The target was methionine--tRNA ligase, with the sequence: MATYEDFAALDIRVALVKEVERIPKSKKLYRLKVDLGGEERTVVAGLAERYGERELLGKKVVVLANLEPRTIMGVRSEGMLLAVEDGAVLTPERDVRAGARVR

The starting binder was a nanobody (VHH), with the sequence: EVQLVESGGGLVQPGRSLTLSCAASGFLFSEMQTTWYRQAPGKQRELVAFIAGSVTKYADSVKGRFTISRDNAKNSIYLQMNSLRPEDTALYYCAASENPWVTKPSGVDYWGQGTQVTVSS

Predicted complex (target, then binder):
């Protein structure tokens, strides 16, 4: 069972996709530059089977921002984009600012 | 180039144990979700177990009998199969996914060739 403390430790935010680039030799990974409301991060996400670059550019997505950085196929990822198992990304239903916290 | 190579399969009697191994090249298991699937004759591939970071998950039919583990130094994952039953007879595949929490075969990015496990008296 996850505790409230476990959830409270997570920094989940709405982010704006600013740049999109395929990661060479991967089957579906993009390198994304995302704006978290005054700071930018690189996040790696496996979205290429469902989304083209043009579809992602400018999209507001949901990012776990305080995940320990990790390297995926040679690219440092500083967060995790949240998507459902069929590949669809999560996005706010209403217009919200980049950097808005999810609670 | 990503390659996954399974080993450790064989013919065993019911109630016995086997350990399957999967070695990877071209990526680190610590960077991906890794999974064991199996395919019995005439059936579709089904999830057996996966490991992602410190999280493991098992199919209900193998809980308490099978254990997945990872050895980062050898860049390998293992499936310890205890109390084997005839219904565990299948071709067992090592798999890796670029996305986390992949449970369906359609989400797998890299497959091994499989290692046969046959459980019969």
């Amino acid at each position: 069972m996850a505790t409230y403390e476990d959830f409270a430790a997570l920094d989940i935010r709405v982010a704006l996709v600013k740049e999109v680039e395929r990661i060479p030799k991967s089957k579906k990974l993009y390198r994304l530059k995302v704006d978290l409301g005054g700071e930018e991060r690189t996040v790696v996400a496996g979205l290429a089977e469902r989304y083209g670059e043009r579809e992602l550019l400018g999209k507001k997505v949901v990012v776990l921002a305080n995940l320990e950085p990790r390297t995926i196929m040679g690219v440092r990822s500083e967060g995790m984009l949240l998507a459902v198992e069929d590949g669809a990304v999560l996005t706010p239903e209403r217009d919200v600012r980049a950097g808005a916290r999810v609670r | 180039e990503v390659q996954l190579v399974e080993s450790g399969g064989g013919l065993v009697q019911p109630g016995r144990s086997l350990t399957l191994s999967c070695a990877a090249s071209g990526f680190l298991f610590s960077e991906m979700q890794t999974t064991w699937y199996r395919q019995a004759p005439g059936k579709q591939r089904e999830l057996v177990a996966f490991i992602a970071g410190s999280v493991t998950k098992y199919a209900d039919s193998v809980k308490g009998r099978f254990t997945i583990s990872r050895d980062n130094a050898k860049n390998s994952i293992y499936l310890q199969m205890n109390s084997l039953r005839p219904e565990d007879t299948a071709l067992y595949y090592c798999a890796a996914s670029e996305n986390p929490w992949v449970t369906k075969p359609s989400g797998v990015d890299y497959w091994g060739q499989g290692t046969q496990v046959t459980v019969s008296s």

Every structure and binding outcome described here is a prediction drawn from a modeled interface, and none was measured.

The first step made the swap T103->N in the binder's CDR3 (residues are numbered sequentially along each chain, without an antibody scheme). T103 had no persistent contact with the target. The result was a predicted loss, so the starting design remained the template, the best design so far and the basis for the next swap. The variant could not be placed reliably on the target, which the contacts did not explain.

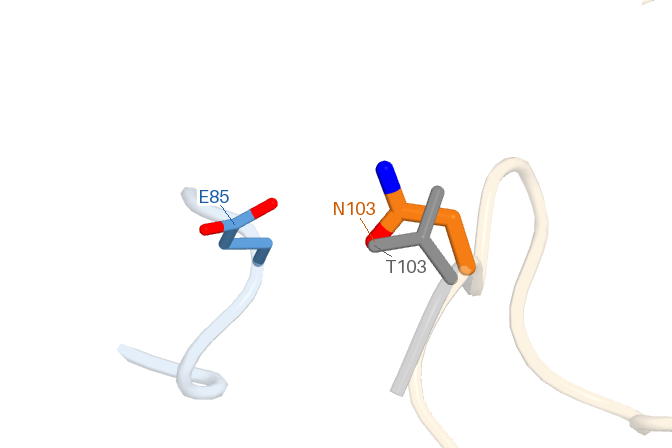
T103->N near target E85, overlaid on the template's pose, with the old side chain in gray, the new one in orange and the target in blue. In every panel, a dashed line is a polar contact in that particular model; the description keeps to bonds found in a majority of the models.

The second step, E98->T, changed a CDR3 glutamate that lay against target S26, K27, K28 and L29 and hydrogen-bonded to the backbone of K27 and K28. The variant scored far below the template and was set aside. It had no dependable binding pose. Threonine, short and uncharged, probably could not reproduce the carboxylate's hold on this lysine-rich loop.

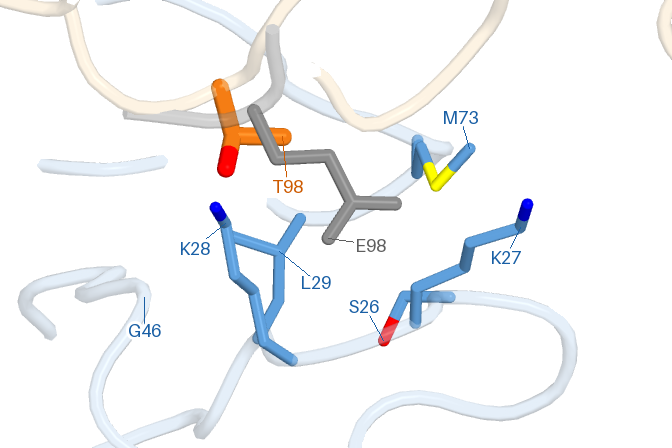
E98->T, overlaid on the template's pose, with target S26 to L29, G46 and M73.

The third step, E98->Y, replaced the same loop-binding glutamate with an aromatic residue. This swap was expected to reduce affinity sharply and was not kept. Again no trustworthy pose emerged. Tyrosine has ample length, which suggested that reach alone could not substitute for the shape and charge of glutamate.

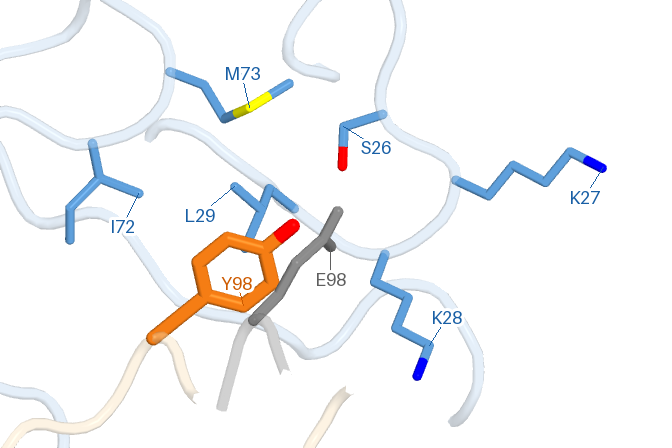
E98->Y beside target S26 to L29, I72 and M73.

Next, N99->Q lengthened the neighboring CDR3 residue, which rested against target K28 and G46 and hydrogen-bonded to the G46 backbone. The predicted effect was strongly negative, and N99 stayed. The variant's position on the target was uncertain. Because both residues carry an amide, the likely difficulty was geometric: one extra methylene can push that group out of line with its backbone partner.

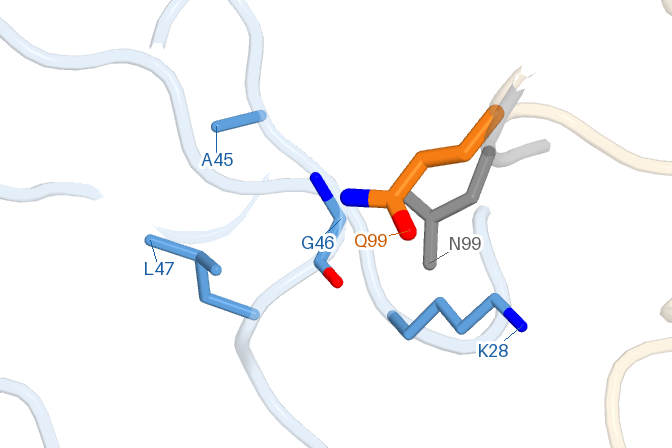
N99->Q, overlaid on the template's pose, with target K28, A45, G46 and L47.

The fifth step, M32->L, fell in CDR1, where the methionine leaned on target M73. It gave a predicted gain, and the variant became the template. L32 only grazed target I72 and M73, but binder E31 acquired a hydrogen bond to the backbone of target G74, and binder E98 now also met target M73. The shorter, still hydrophobic leucine may have let its neighbors settle closer to the target.

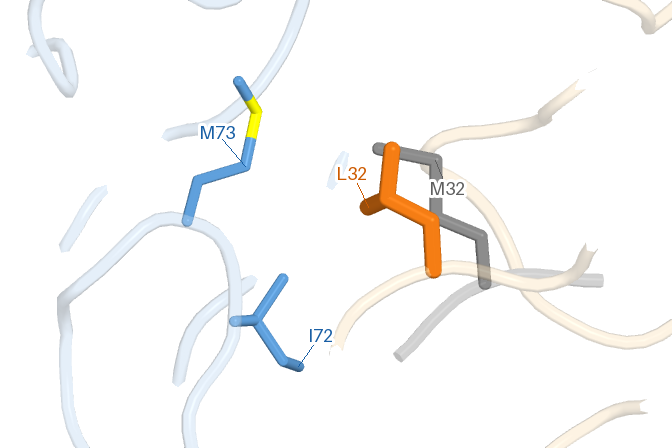
M32->L next to target I72 and M73.

In CDR2, A52->L enlarged an alanine that had no lasting contact with the target. This variant scored above the template and replaced it, carrying both L32 and L52 forward. The new leucine just reached target R70. A nonpolar side chain can rest on the aliphatic part of an arginine, although so light a contact made this explanation tentative.

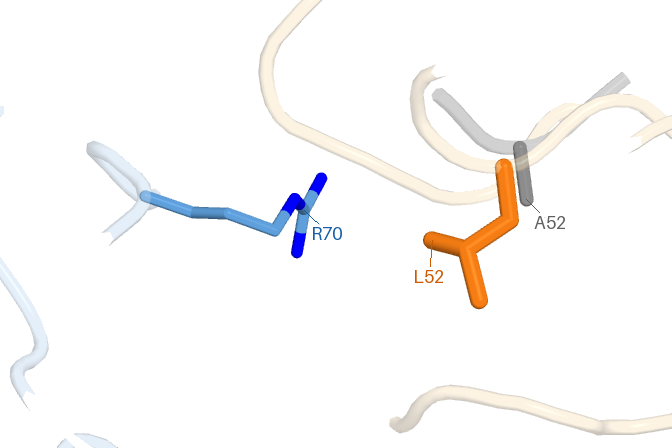
A52->L with target R70.

The seventh step, S30->G, removed a CDR1 side chain from a position that brushed target R70. Predicted binding was essentially unchanged, and the template kept S30. Glycine made no consistent contact, implying that the serine's touch had contributed little.

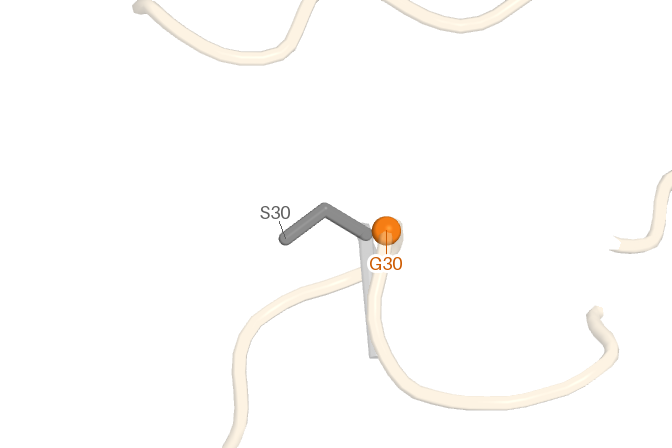
S30->G, with no target residue near enough to be drawn.

The eighth step was D109->Q in CDR3. The aspartate hydrogen-bonded through its backbone to target K27, lay against target K28 and formed a salt bridge with it, while sitting near the like charge of target E49. A large predicted loss followed, and the swap was dropped. No reliable arrangement of the complex was obtained. Removing the charge presumably cost more at K28 than it saved in repulsion from E49.

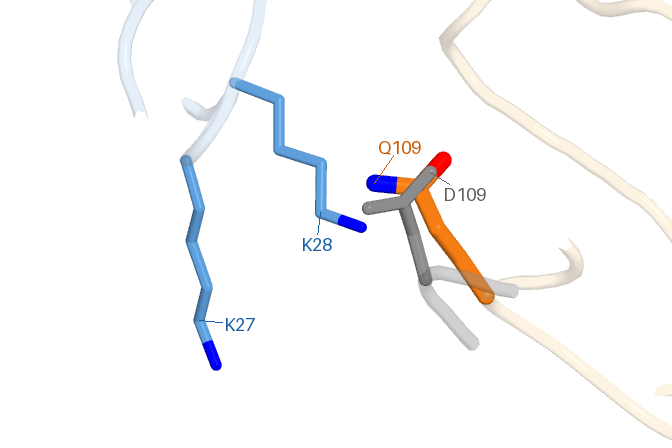
D109->Q beside target K27 and K28.

G107->A then added a methyl group to a CDR3 glycine whose backbone hydrogen-bonded to target K28. The variant scored about level with the template, which was retained. A107 preserved the bond, as a main-chain interaction allows, while a salt bridge between binder K104 and target E85 disappeared. That bridge apparently mattered little.

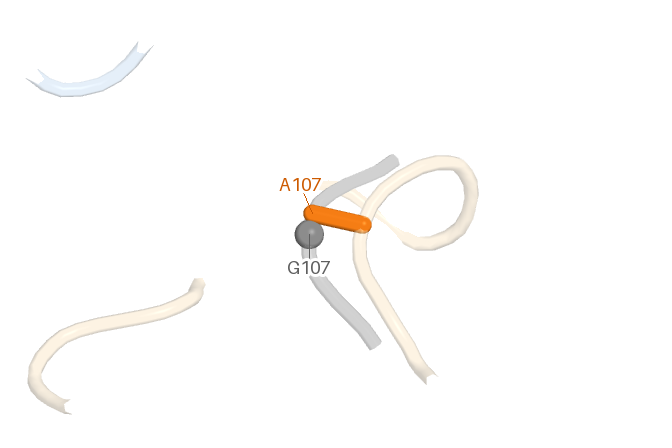
G107->A, shown with no target residue in drawing range.

The tenth step, L32->Q, put a polar amide in place of the CDR1 leucine that skimmed target I72 and M73. It was expected to hurt binding, so L32 remained. Q32 lightly touched target L29, R70 and M73, but the two contacts that had arrived with leucine were lost: binder E31 with target G74, and binder E98 with target M73. This supported the idea that a compact nonpolar residue here acted through its neighbors.

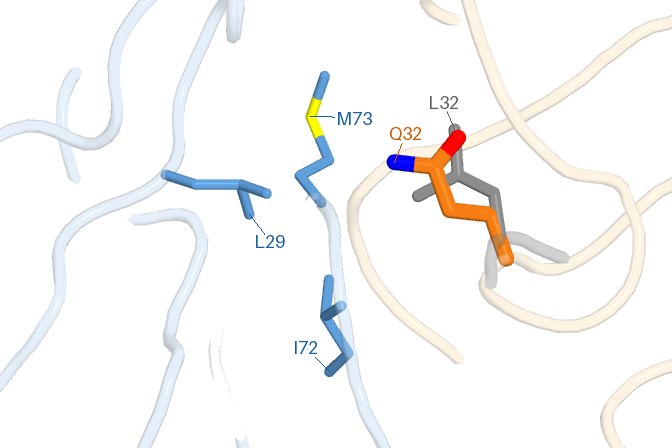
L32->Q among target L29, I72 and M73.

With E98->W, an indole replaced the CDR3 glutamate, which by then contacted target M73 as well as S26 to L29 and still bonded to the K27 and K28 backbone. The predicted effect was heavily negative, and the template stood. The variant could not be positioned with any certainty. Taken with threonine and tyrosine, tryptophan pointed to a need for a slender, charged acceptor of backbone hydrogen bonds.

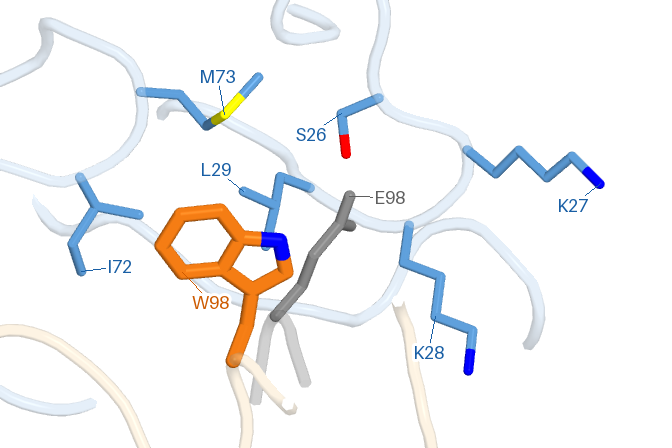
E98->W with target S26 to L29, I72 and M73.

The twelfth step, D109->E, lengthened the CDR3 acid that paired with target K28 and made a backbone hydrogen bond to target K27. It scored below the template and was not adopted. E109 kept both interactions and also lay against K27. However, binder E98 no longer rested on target K28, binder G107 lost its hydrogen bond to that lysine, and the bridge from binder K104 to target E85 opened. The longer side chain seemed to preserve the charge pair at the expense of the surrounding fit.

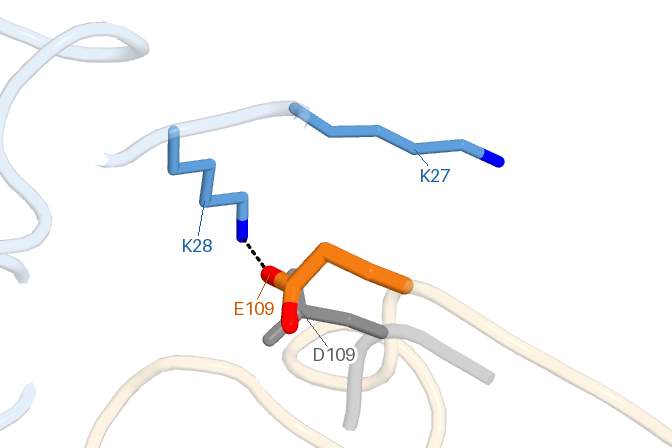
D109->E next to target K27 and K28.

G107->D introduced an acid at the CDR3 glycine that bound target K28 through its backbone. The predicted effect was neutral, and glycine was kept. D107 maintained the hydrogen bond, while binder E98 ceased to lie against target K28 and binder K104 lost its bridge to target E85. Either these losses were minor, or a negative charge near the target's lysines offset them.

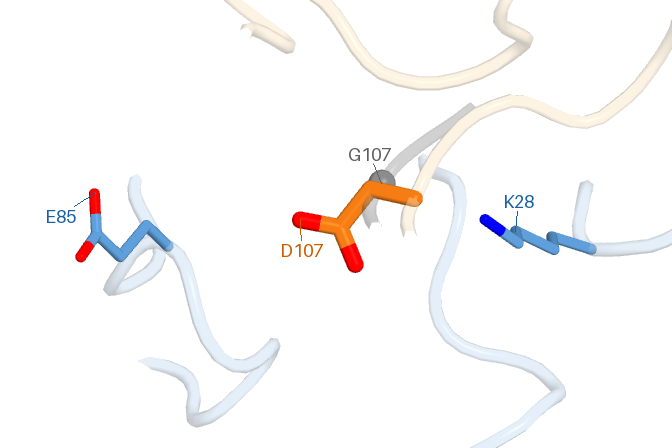
G107->D with target K28 and E85.

In the fourteenth step, W101->F reduced the size of a CDR3 aromatic residue that made glancing contact with target M80. The swap was expected to enhance affinity, and F101 joined L32 and L52 in the template. Phenylalanine had no stable contact with the target, so the contacts did not account for the gain. The smaller ring may simply have been easier for the loop to accommodate.

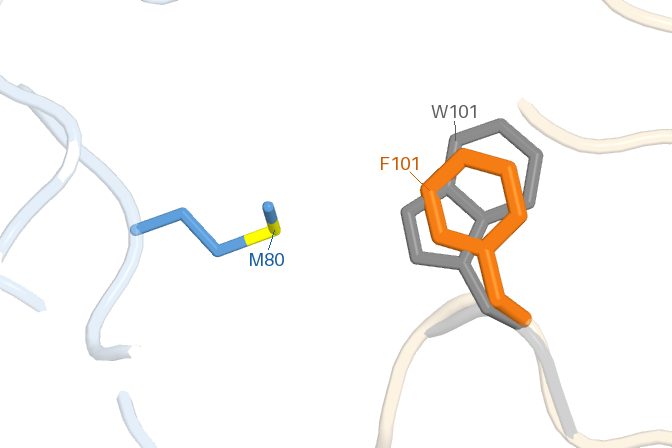
W101->F near target M80.

L52->I exchanged the CDR2 leucine at the edge of target R70 for its isomer. Neither a gain nor a loss was predicted, and L52 stayed. Isoleucine touched R70 just as lightly, suggesting that nonpolar bulk mattered more than the position of the branch.

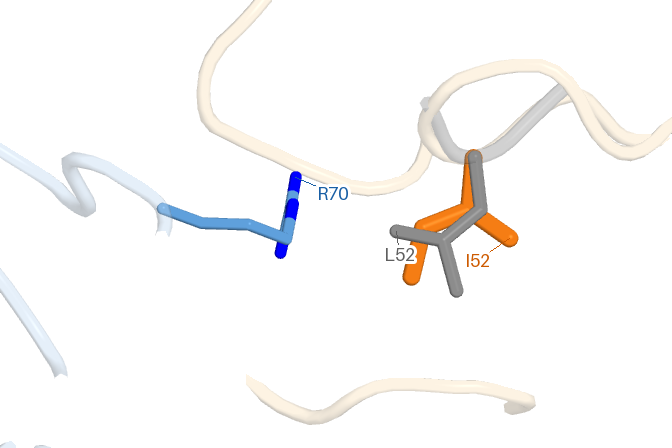
L52->I beside target R70.

The sixteenth step was E31->T in CDR1. In the template, this glutamate lay along target T71 and I72 and hydrogen-bonded to the backbone of target M73 and G74. The outcome was a predicted loss, leaving E31 in place. T31 made only faint contacts with target R70 to M73 and formed neither hydrogen bond, probably because it was too short to reach that stretch of backbone.

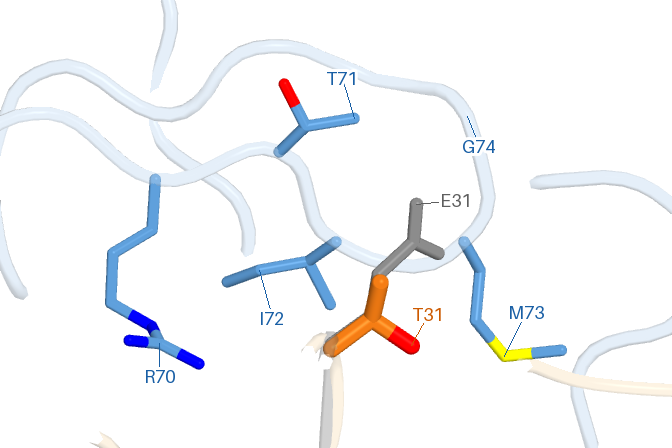
E31->T alongside target R70, T71, I72, M73 and G74.

L52->G removed the CDR2 side chain that grazed target R70. Its predicted effect was negative, and the template was unchanged. Glycine held no regular contact with the target. Since alanine and glycine both ranked below leucine while isoleucine matched it, the position appeared to favor a side chain large enough to reach R70.

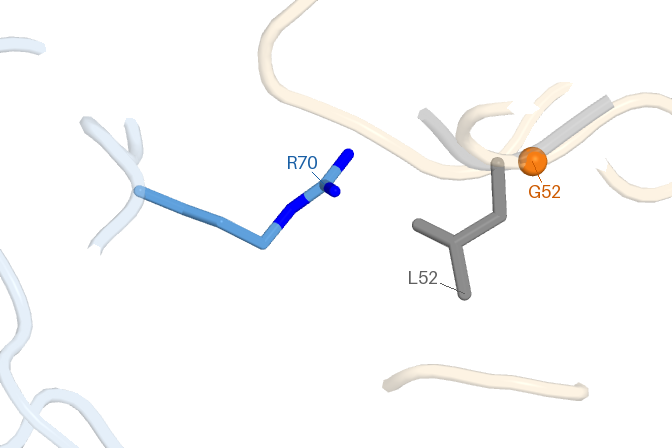
L52->G near target R70.

The eighteenth step, D109->Y, placed an aromatic ring where the CDR3 aspartate formed its salt bridge with target K28 and its backbone bond to target K27. This was expected to hurt binding severely and was discarded. Y109 lay against both lysines but made neither polar interaction. Both neutral replacements had thus fared worse than glutamate, consistent with charge being the main requirement and length a secondary one.

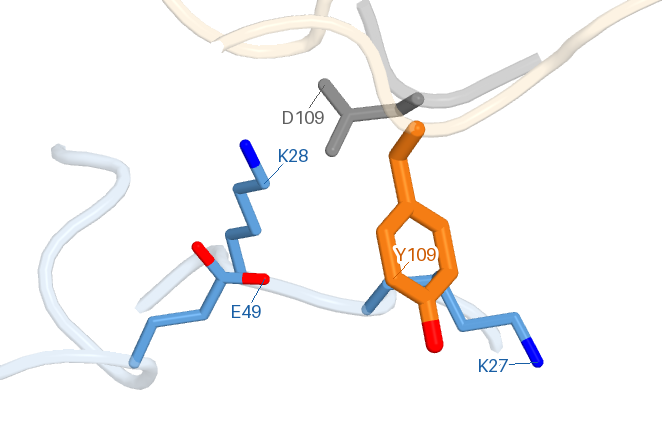
D109->Y with target K27, K28 and E49.

The nineteenth step applied G107->D to the template containing F101, in which this CDR3 glycine only brushed target K28. The variant scored on a par with the template, and the swap was not carried forward. D107 formed a backbone hydrogen bond to K28, but that bond evidently added little, in keeping with the tolerance seen earlier at this position.

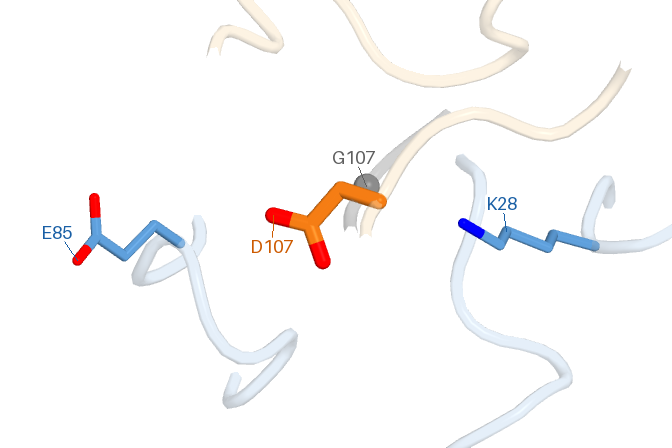
G107->D in the F101 template, with target K28 and E85.

The best design overall combined M32->L, A52->L and W101->F. It scored far above the starting design, and its interface was modeled with confidence. Its sequence was: EVQLVESGGGLVQPGRSLTLSCAASGFLFSELQTTWYRQAPGKQRELVAFILGSVTKYADSVKGRFTISRDNAKNSIYLQMNSLRPEDTALYYCAASENPFVTKPSGVDYWGQGTQVTVSS

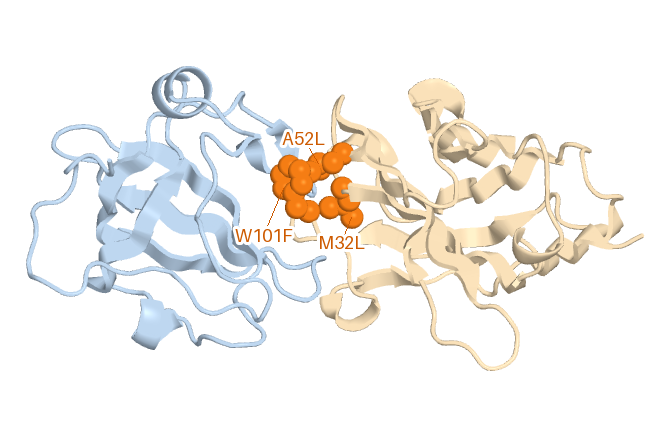
The whole final complex, with the target in pale blue, the binder in pale orange and the side chains that differ from the start as orange spheres.

Taken together, the predictions favored a binder that held exposed target backbone with polar side chains of particular lengths. In CDR3, these were glutamate at 98 for the target segment S26 to L29 and asparagine at 99 for target G46, joined by aspartate at 109 for the charge of target K28. In CDR1, glutamate at 31 engaged target T71 to G74. Binder Y110 rested on target K27 but was never varied, and the bridge from binder K104 to target E85 appeared dispensable.

Around this core, the models preferred hydrophobic residues that made little direct contact: leucine at binder position 32, leucine or isoleucine at 52, and phenylalanine over tryptophan at 101. Positions 30 and 107 tolerated the swaps tried. The predictions argued against glutamine at 32, asparagine at 103, threonine at 31, a very small residue at 52 and a longer acid at 109. They weighed most heavily against replacing E98 with a short or aromatic residue, lengthening N99 or removing the charge of D109.